Engineer: Which surface of the target does the binder cover?

Analyst: It covers several strands and their neighbouring loops, with a little helix, on a bacterial gamma-butyrobetaine hydroxylase-like N-terminal domain-containing protein. The binder is a nanobody. Every structure and binding outcome here is computed, not measured.

Engineer: These are the chains, each numbered sequentially rather than by an antibody scheme.

Target: MTENNFALFPNSLKKQGDDSLFIDWNDGHQGILGWKHLRGNCPCATCRDERDKPANPFHILKPSELVQPAPTSLVPVGHYAYRIVWNDGHDSGIYTLESLRALCQCQECIAKKTTT

Starting nanobody: QVKLEESGGGLVQAGGSLRLSCAASGRTFDINRDGWFRQTPGKERELVAAINLPGGYTHYADSVKGRFTISRDNAKSTVYLQMNSLKPEDTAVYYCAAYIVLEDYDYWGPGTQVTVSS

The starting design is our reference. What do Leu53Ile and Tyr57Val, both in CDR2, do to it?

Analyst: Computed binding goes down. The binder's Leu53 rests on target Pro76, with its backbone hydrogen-bonded to Tyr82, while Tyr57 lies against target Phe9. The variant has no reliable pose. Either the altered branching at 53 or the missing ring at 57 could be responsible.

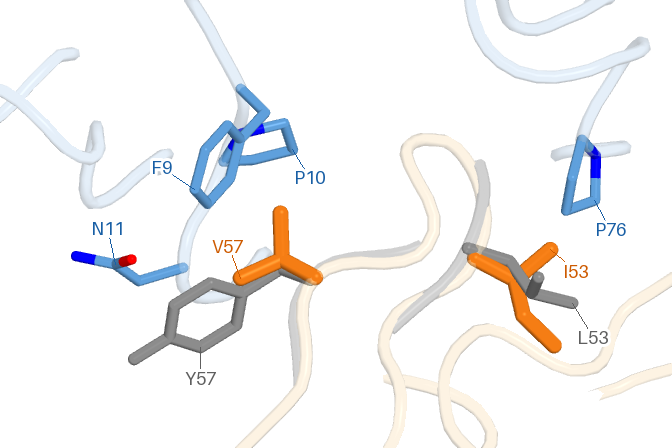
Leu53Ile and Tyr57Val on the earlier pose near target Phe9 and Pro76, with old side chains gray, new ones orange and target residues blue. Only one of the repeated predictions is pictured each time, with dashes for its possible hydrogen bonds; the discussion ignores those that don't recur across predictions.

Engineer: What about Phe29Asp in CDR1 with Asn52Asp in CDR2?

Analyst: That pair lowers computed binding, and the placement becomes uncertain. In the reference, Phe29 covers target Val75 and Asn52 hydrogen-bonds to the backbone of target Asn11. Aspartate is a poor partner for valine and cannot donate a hydrogen bond as asparagine can, so either could hurt.

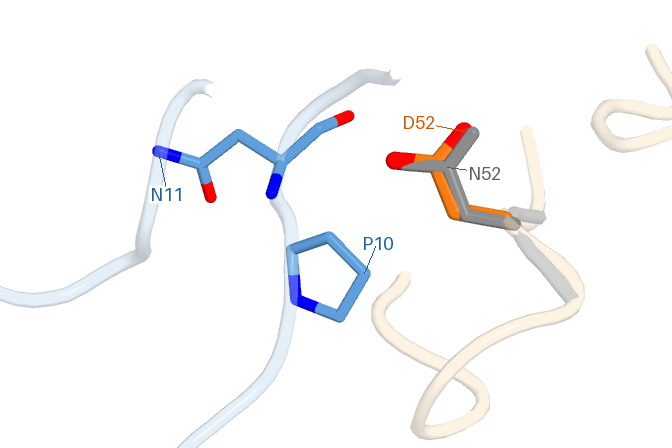
Asn52Asp on the earlier pose, beside target Pro10 and Asn11.

Engineer: And Pro54Ser with Tyr57Asn?

Analyst: Computed binding goes down, with no dependable pose. The binder's Pro54 nestles among target His79, Tyr80, Ala81, Tyr82 and Leu97. Small polar side chains probably offer too little to that largely nonpolar site or to Phe9, though the two effects cannot be separated.

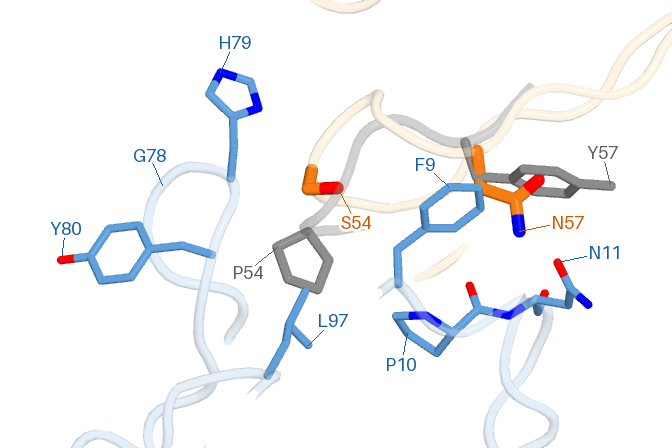
Pro54Ser and Tyr57Asn on the earlier pose, near target Phe9, His79, Tyr80 and Leu97.

Engineer: How does Asp104Gln in CDR3 fare alone?

Analyst: It takes computed binding down and leaves the pose unresolved. The binder's Asp104 has no consistent contact with the target, so the contacts do not explain the cost of removing its charge.

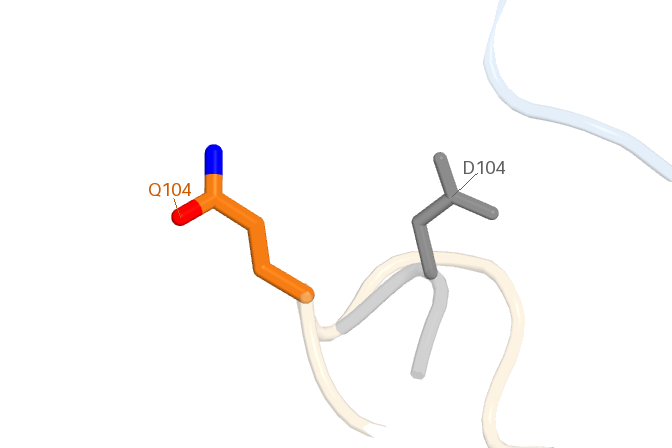
Asp104Gln on the earlier pose, with no target residue close enough to draw.

Engineer: What happens with Leu53Thr and Gly55Val?

Analyst: Down goes computed binding, without a trustworthy pose. Threonine offers target Pro76 less nonpolar surface. The binder's Gly55 makes a backbone-to-backbone hydrogen bond with target His79, and valine may not permit the same turn. The reference stays unchanged.

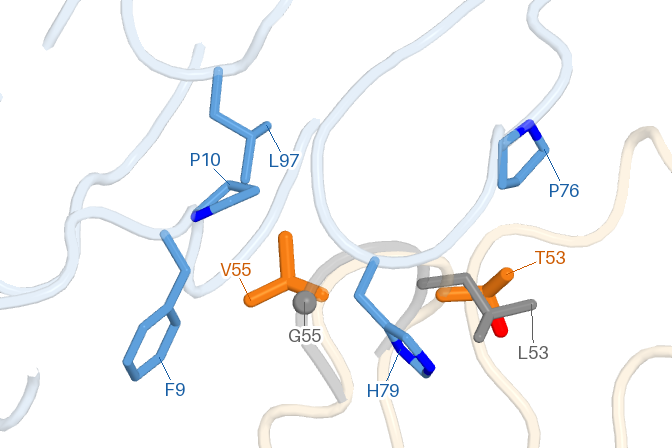
Leu53Thr and Gly55Val on the earlier pose, near target Pro76 and His79.

Engineer: What about Asn32Ile in CDR1 with Asn52Ile?

Analyst: Computed binding goes up, and both enter the reference. Asn32's hydrogen bond to target Tyr82 gives way to Ile32 lying against Leu13 and Pro76. Ile52 leans on target Asn11 instead of bonding to its backbone, and the binder's Asp30 loses its hydrogen bond to Ser73. Burying nonpolar surface apparently outweighs those bonds, but neither substitution can take the credit alone.

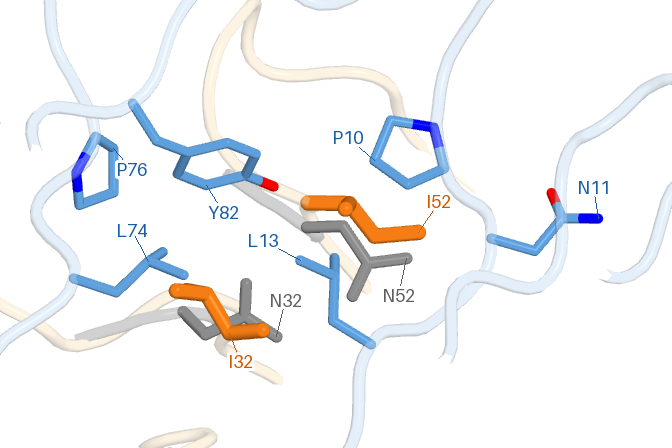
Asn32Ile and Asn52Ile among target Asn11, Leu13, Pro76 and Tyr82.

Engineer: How does this round go with Leu53Ile and, in CDR3, Tyr99Gln?

Analyst: Computed binding goes down sharply, and no clear pose emerges. In the reference, Tyr99 hydrogen-bonds to the backbone of target Leu13, which glutamine may fail to reproduce. Isoleucine might also fit Pro76 poorly, but it again comes with a second substitution.

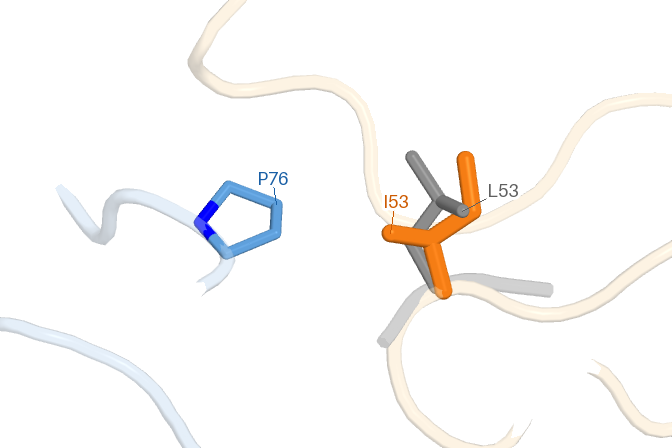
Leu53Ile beside target Pro76.

Engineer: And Pro54Ile by itself?

Analyst: It sends computed binding far down, with the binder's position in doubt. Isoleucine is nonpolar too, so the site between target His79 and Leu97 seems to need more than hydrophobicity, perhaps proline's compact ring or its hold on the loop backbone.

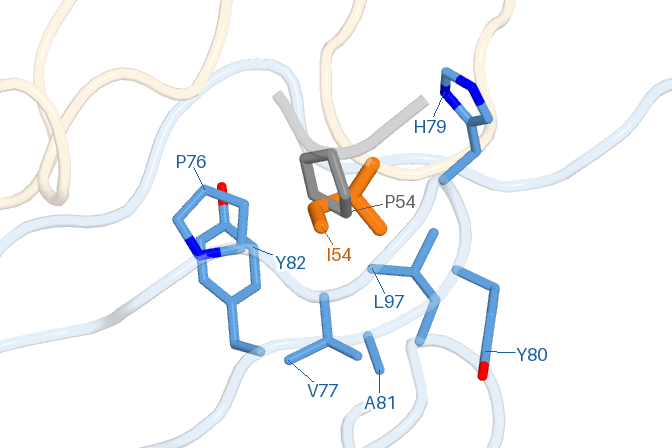
Pro54Ile among target His79, Tyr80, Ala81, Tyr82 and Leu97.

Engineer: What do Pro54Arg and Asp104Glu do together?

Analyst: Computed binding goes down a long way, leaving no credible pose. The binder's Asp104 only grazes target Lys14, and glutamate keeps its charge. A long, charged arginine in proline's snug site is the likelier cause, though this round does not isolate it.

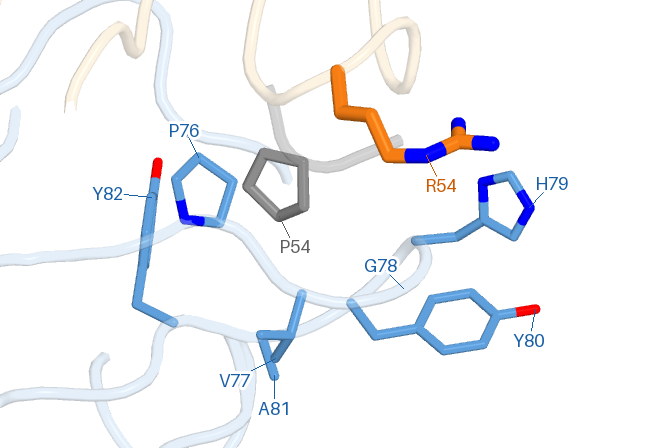
Pro54Arg on the earlier pose, near target Pro76, His79, Tyr80 and Tyr82.

Engineer: What about Phe29Tyr with Val101Thr in CDR3?

Analyst: They push computed binding steeply down, and the pose is uncertain. Phe29 covers target Val75, while Val101 sits against Leu13, Lys14 and Leu74. Each substitution brings a hydroxyl to a mostly nonpolar contact, where it may shed water without finding a partner.

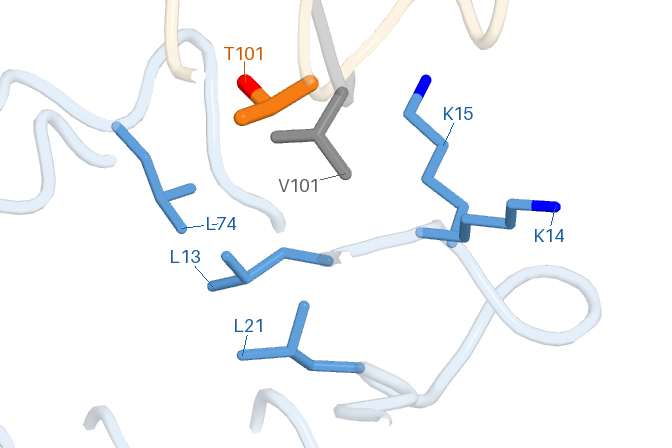
Val101Thr near target Leu13, Lys14 and Leu74.

Engineer: And Arg33Asp in CDR1 with Leu102Glu in CDR3?

Analyst: Computed binding goes far down, with no settled placement. The binder's Arg33 only brushes target Ser12, but Leu102 fits among Trp35, Pro71, Thr72, Ser73 and Leu74. Burying an acid there is probably costly, and the charge reversal at 33 may contribute.

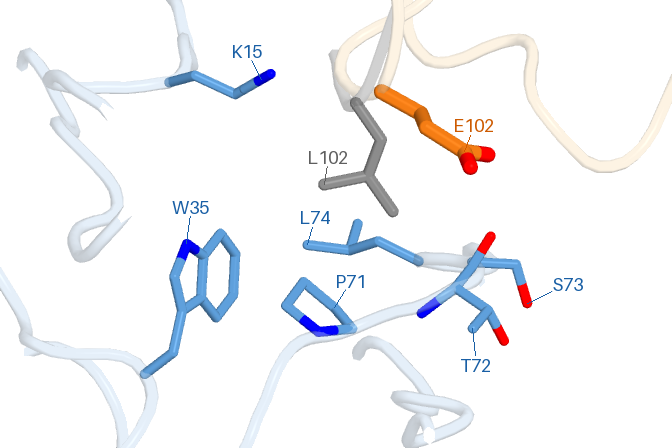
Leu102Glu on the earlier pose, among target Trp35, Pro71 and Leu74.

Engineer: What does Tyr57Arg do?

Analyst: With it computed binding goes up, so Arg57 joins the reference. It lies against target Phe9 just as tyrosine does. Arginine's flat, charged end can interact favorably with an aromatic ring, which may explain the gain, although the contact partner is unchanged.

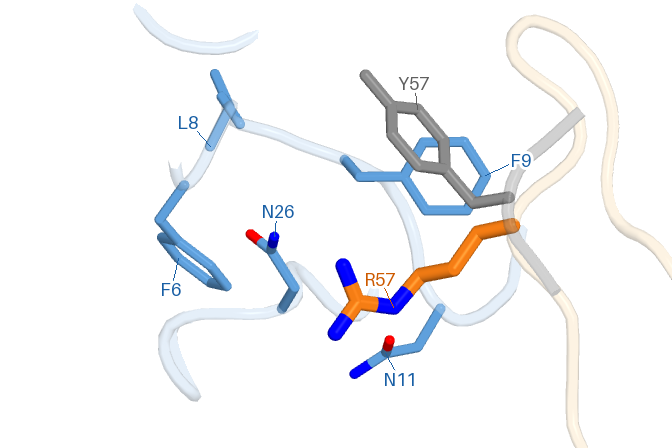
Tyr57Arg near target Phe6, Phe9 and Asn11.

Engineer: How about Pro54His?

Analyst: Computed binding goes down markedly, and the binder shifts. His54 keeps target Tyr82 and Leu97, reaches Phe9 and Pro10, and hydrogen-bonds to Tyr82 and the His79 backbone, but gives up Tyr80 and Ala81. Despite further new contacts elsewhere, the binder's Ile32 leaves Leu13 and Pro76, and Asp30 leaves Val75. The added hydrogen bonds seem a poor trade for that fit.

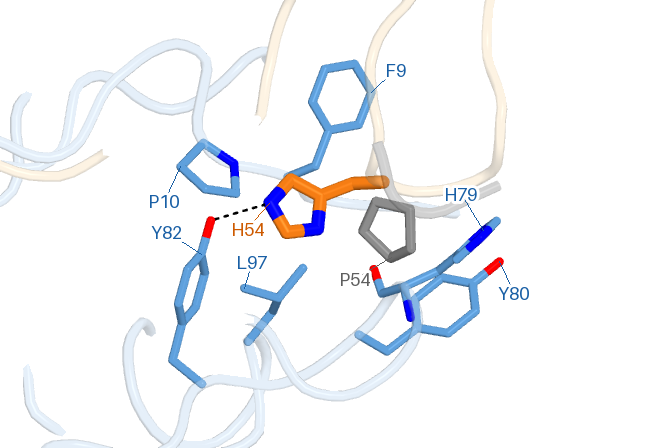
Pro54His near target Phe9, His79, Tyr82 and Leu97, with the old binder laid onto the new pose.

Engineer: What comes of Arg57Tyr with Tyr99Lys?

Analyst: They drive computed binding far down, and the pose is unreliable. Restoring tyrosine against target Phe9 undoes an earlier gain. The binder's Tyr99 now only skims target Leu13 and Lys14, but a lysine there could add repulsion from Lys14.

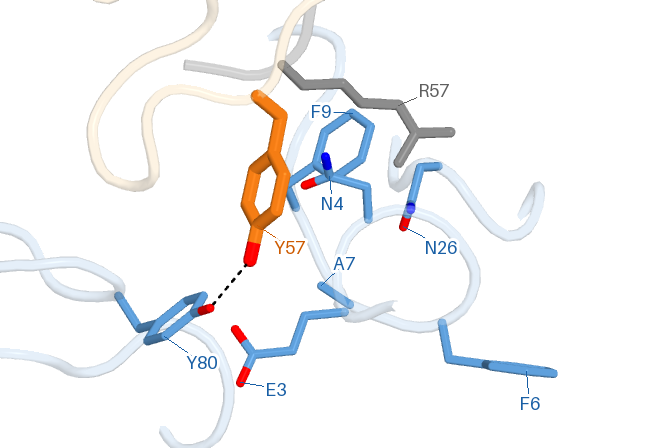
Arg57Tyr near target Phe6, Phe9 and Tyr80.

Engineer: And Ile32Arg?

Analyst: Computed binding goes down heavily, with no convincing pose. The binder's Ile32 rests on target Leu13 and Pro76, a nonpolar patch likely to reject a long, charged side chain. This agrees with isoleucine doing better there than asparagine in the earlier pair.

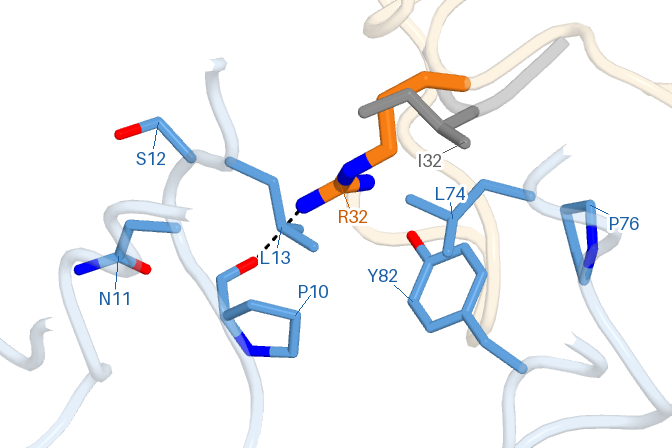
Ile32Arg near target Leu13, Pro76 and Tyr82.

Engineer: What does Tyr99Phe change?

Analyst: It brings computed binding down. Both rings make only glancing contact with target Leu13 and Lys14. The binder's Asp104 gains a salt bridge to Lys15 and Pro54 reaches Pro76, but Gly55 loses its bond to His79 and Leu102 loses Leu74. Tyrosine's hydroxyl may help seat the binder, though the local contacts do not show how.

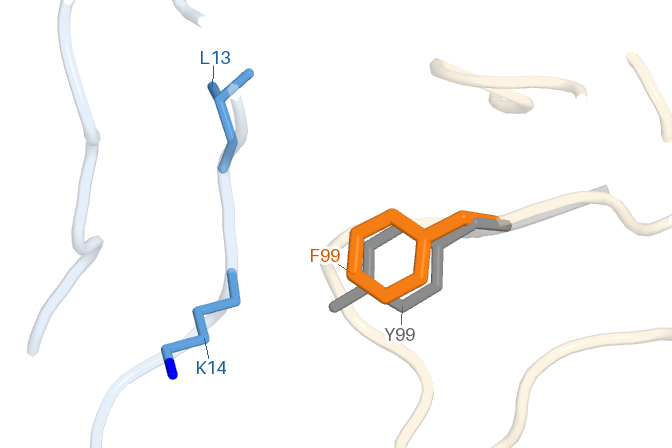
Tyr99Phe beside target Leu13 and Lys14.

Engineer: What about Arg57Leu with Asp104Lys?

Analyst: Computed binding goes far down, and the placement is unclear. Leucine cannot offer target Phe9 a positive charge, while Lys104 puts one near target Lys14 and Lys15, which Asp104 lightly touches. Either could account for the loss.

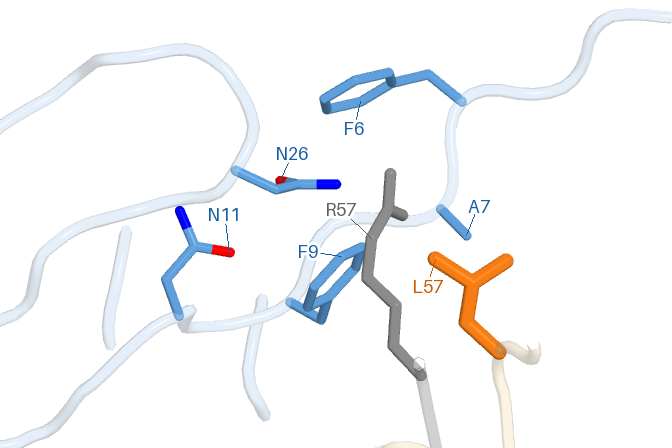
Arg57Leu near target Phe6, Phe9 and Asn11.

Engineer: And Leu53Trp?

Analyst: Computed binding goes up, and Trp53 enters the reference. It keeps both the contact with target Pro76 and the backbone hydrogen bond to Tyr82. A broad aromatic face plausibly covers proline better than leucine, or than the isoleucine and threonine in earlier pairs.

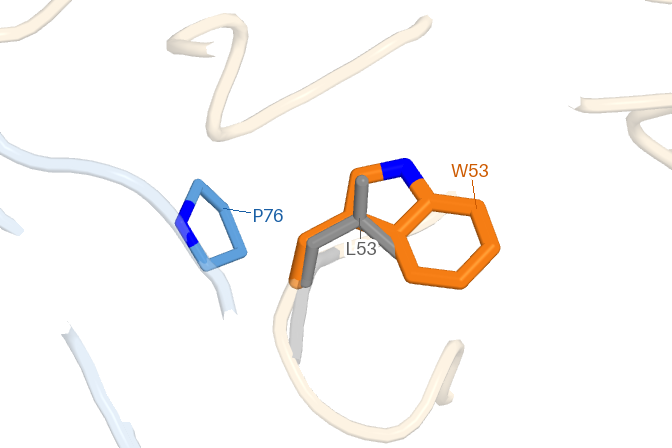
Leu53Trp beside target Pro76.

Engineer: Which design is best overall?

Analyst: The one carrying Asn32Ile, Asn52Ile, Leu53Trp and Tyr57Arg. Its computed binding is far above the start, and its interface is predicted with moderate confidence.

Final nanobody: QVKLEESGGGLVQAGGSLRLSCAASGRTFDIIRDGWFRQTPGKERELVAAIIWPGGRTHYADSVKGRFTISRDNAKSTVYLQMNSLKPEDTAVYYCAAYIVLEDYDYWGPGTQVTVSS

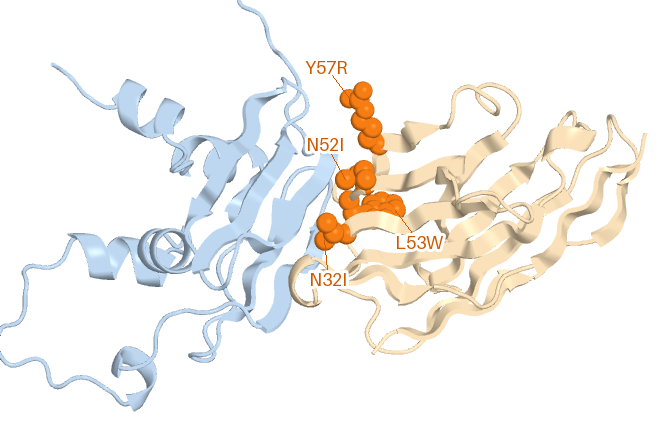
The final complex, with the target pale blue, the binder pale orange and side chains that differ from the start as orange spheres.

Engineer: So what does this target want from a binder?

Analyst: The predictions favor a largely nonpolar interface. Binder Pro54 belongs against target His79 through Tyr82 and Leu97, with Gly55 bonding to the His79 backbone. Trp53 suits Pro76, Ile32 suits Leu13 and Pro76, and Arg57 suits Phe9. Ile52 comes with Ile32, but has no steady contact in the final model.

They also favor keeping Phe29 on target Val75, Val101 by Leu13 and Leu102 by Trp35, although that evidence comes from paired substitutions. Around this core, binder Arg27, Asp30 and Tyr99 supply modelled hydrogen bonds to the Thr72 backbone, Ser73 and the Leu13 backbone.

They argue against replacing Pro54, putting charges or hydroxyls into the nonpolar contacts, and adding positive charge near target Lys14 and Lys15. Tyr99 and Asp104 are best left in place, since changing either lowers computed binding even when it makes little contact.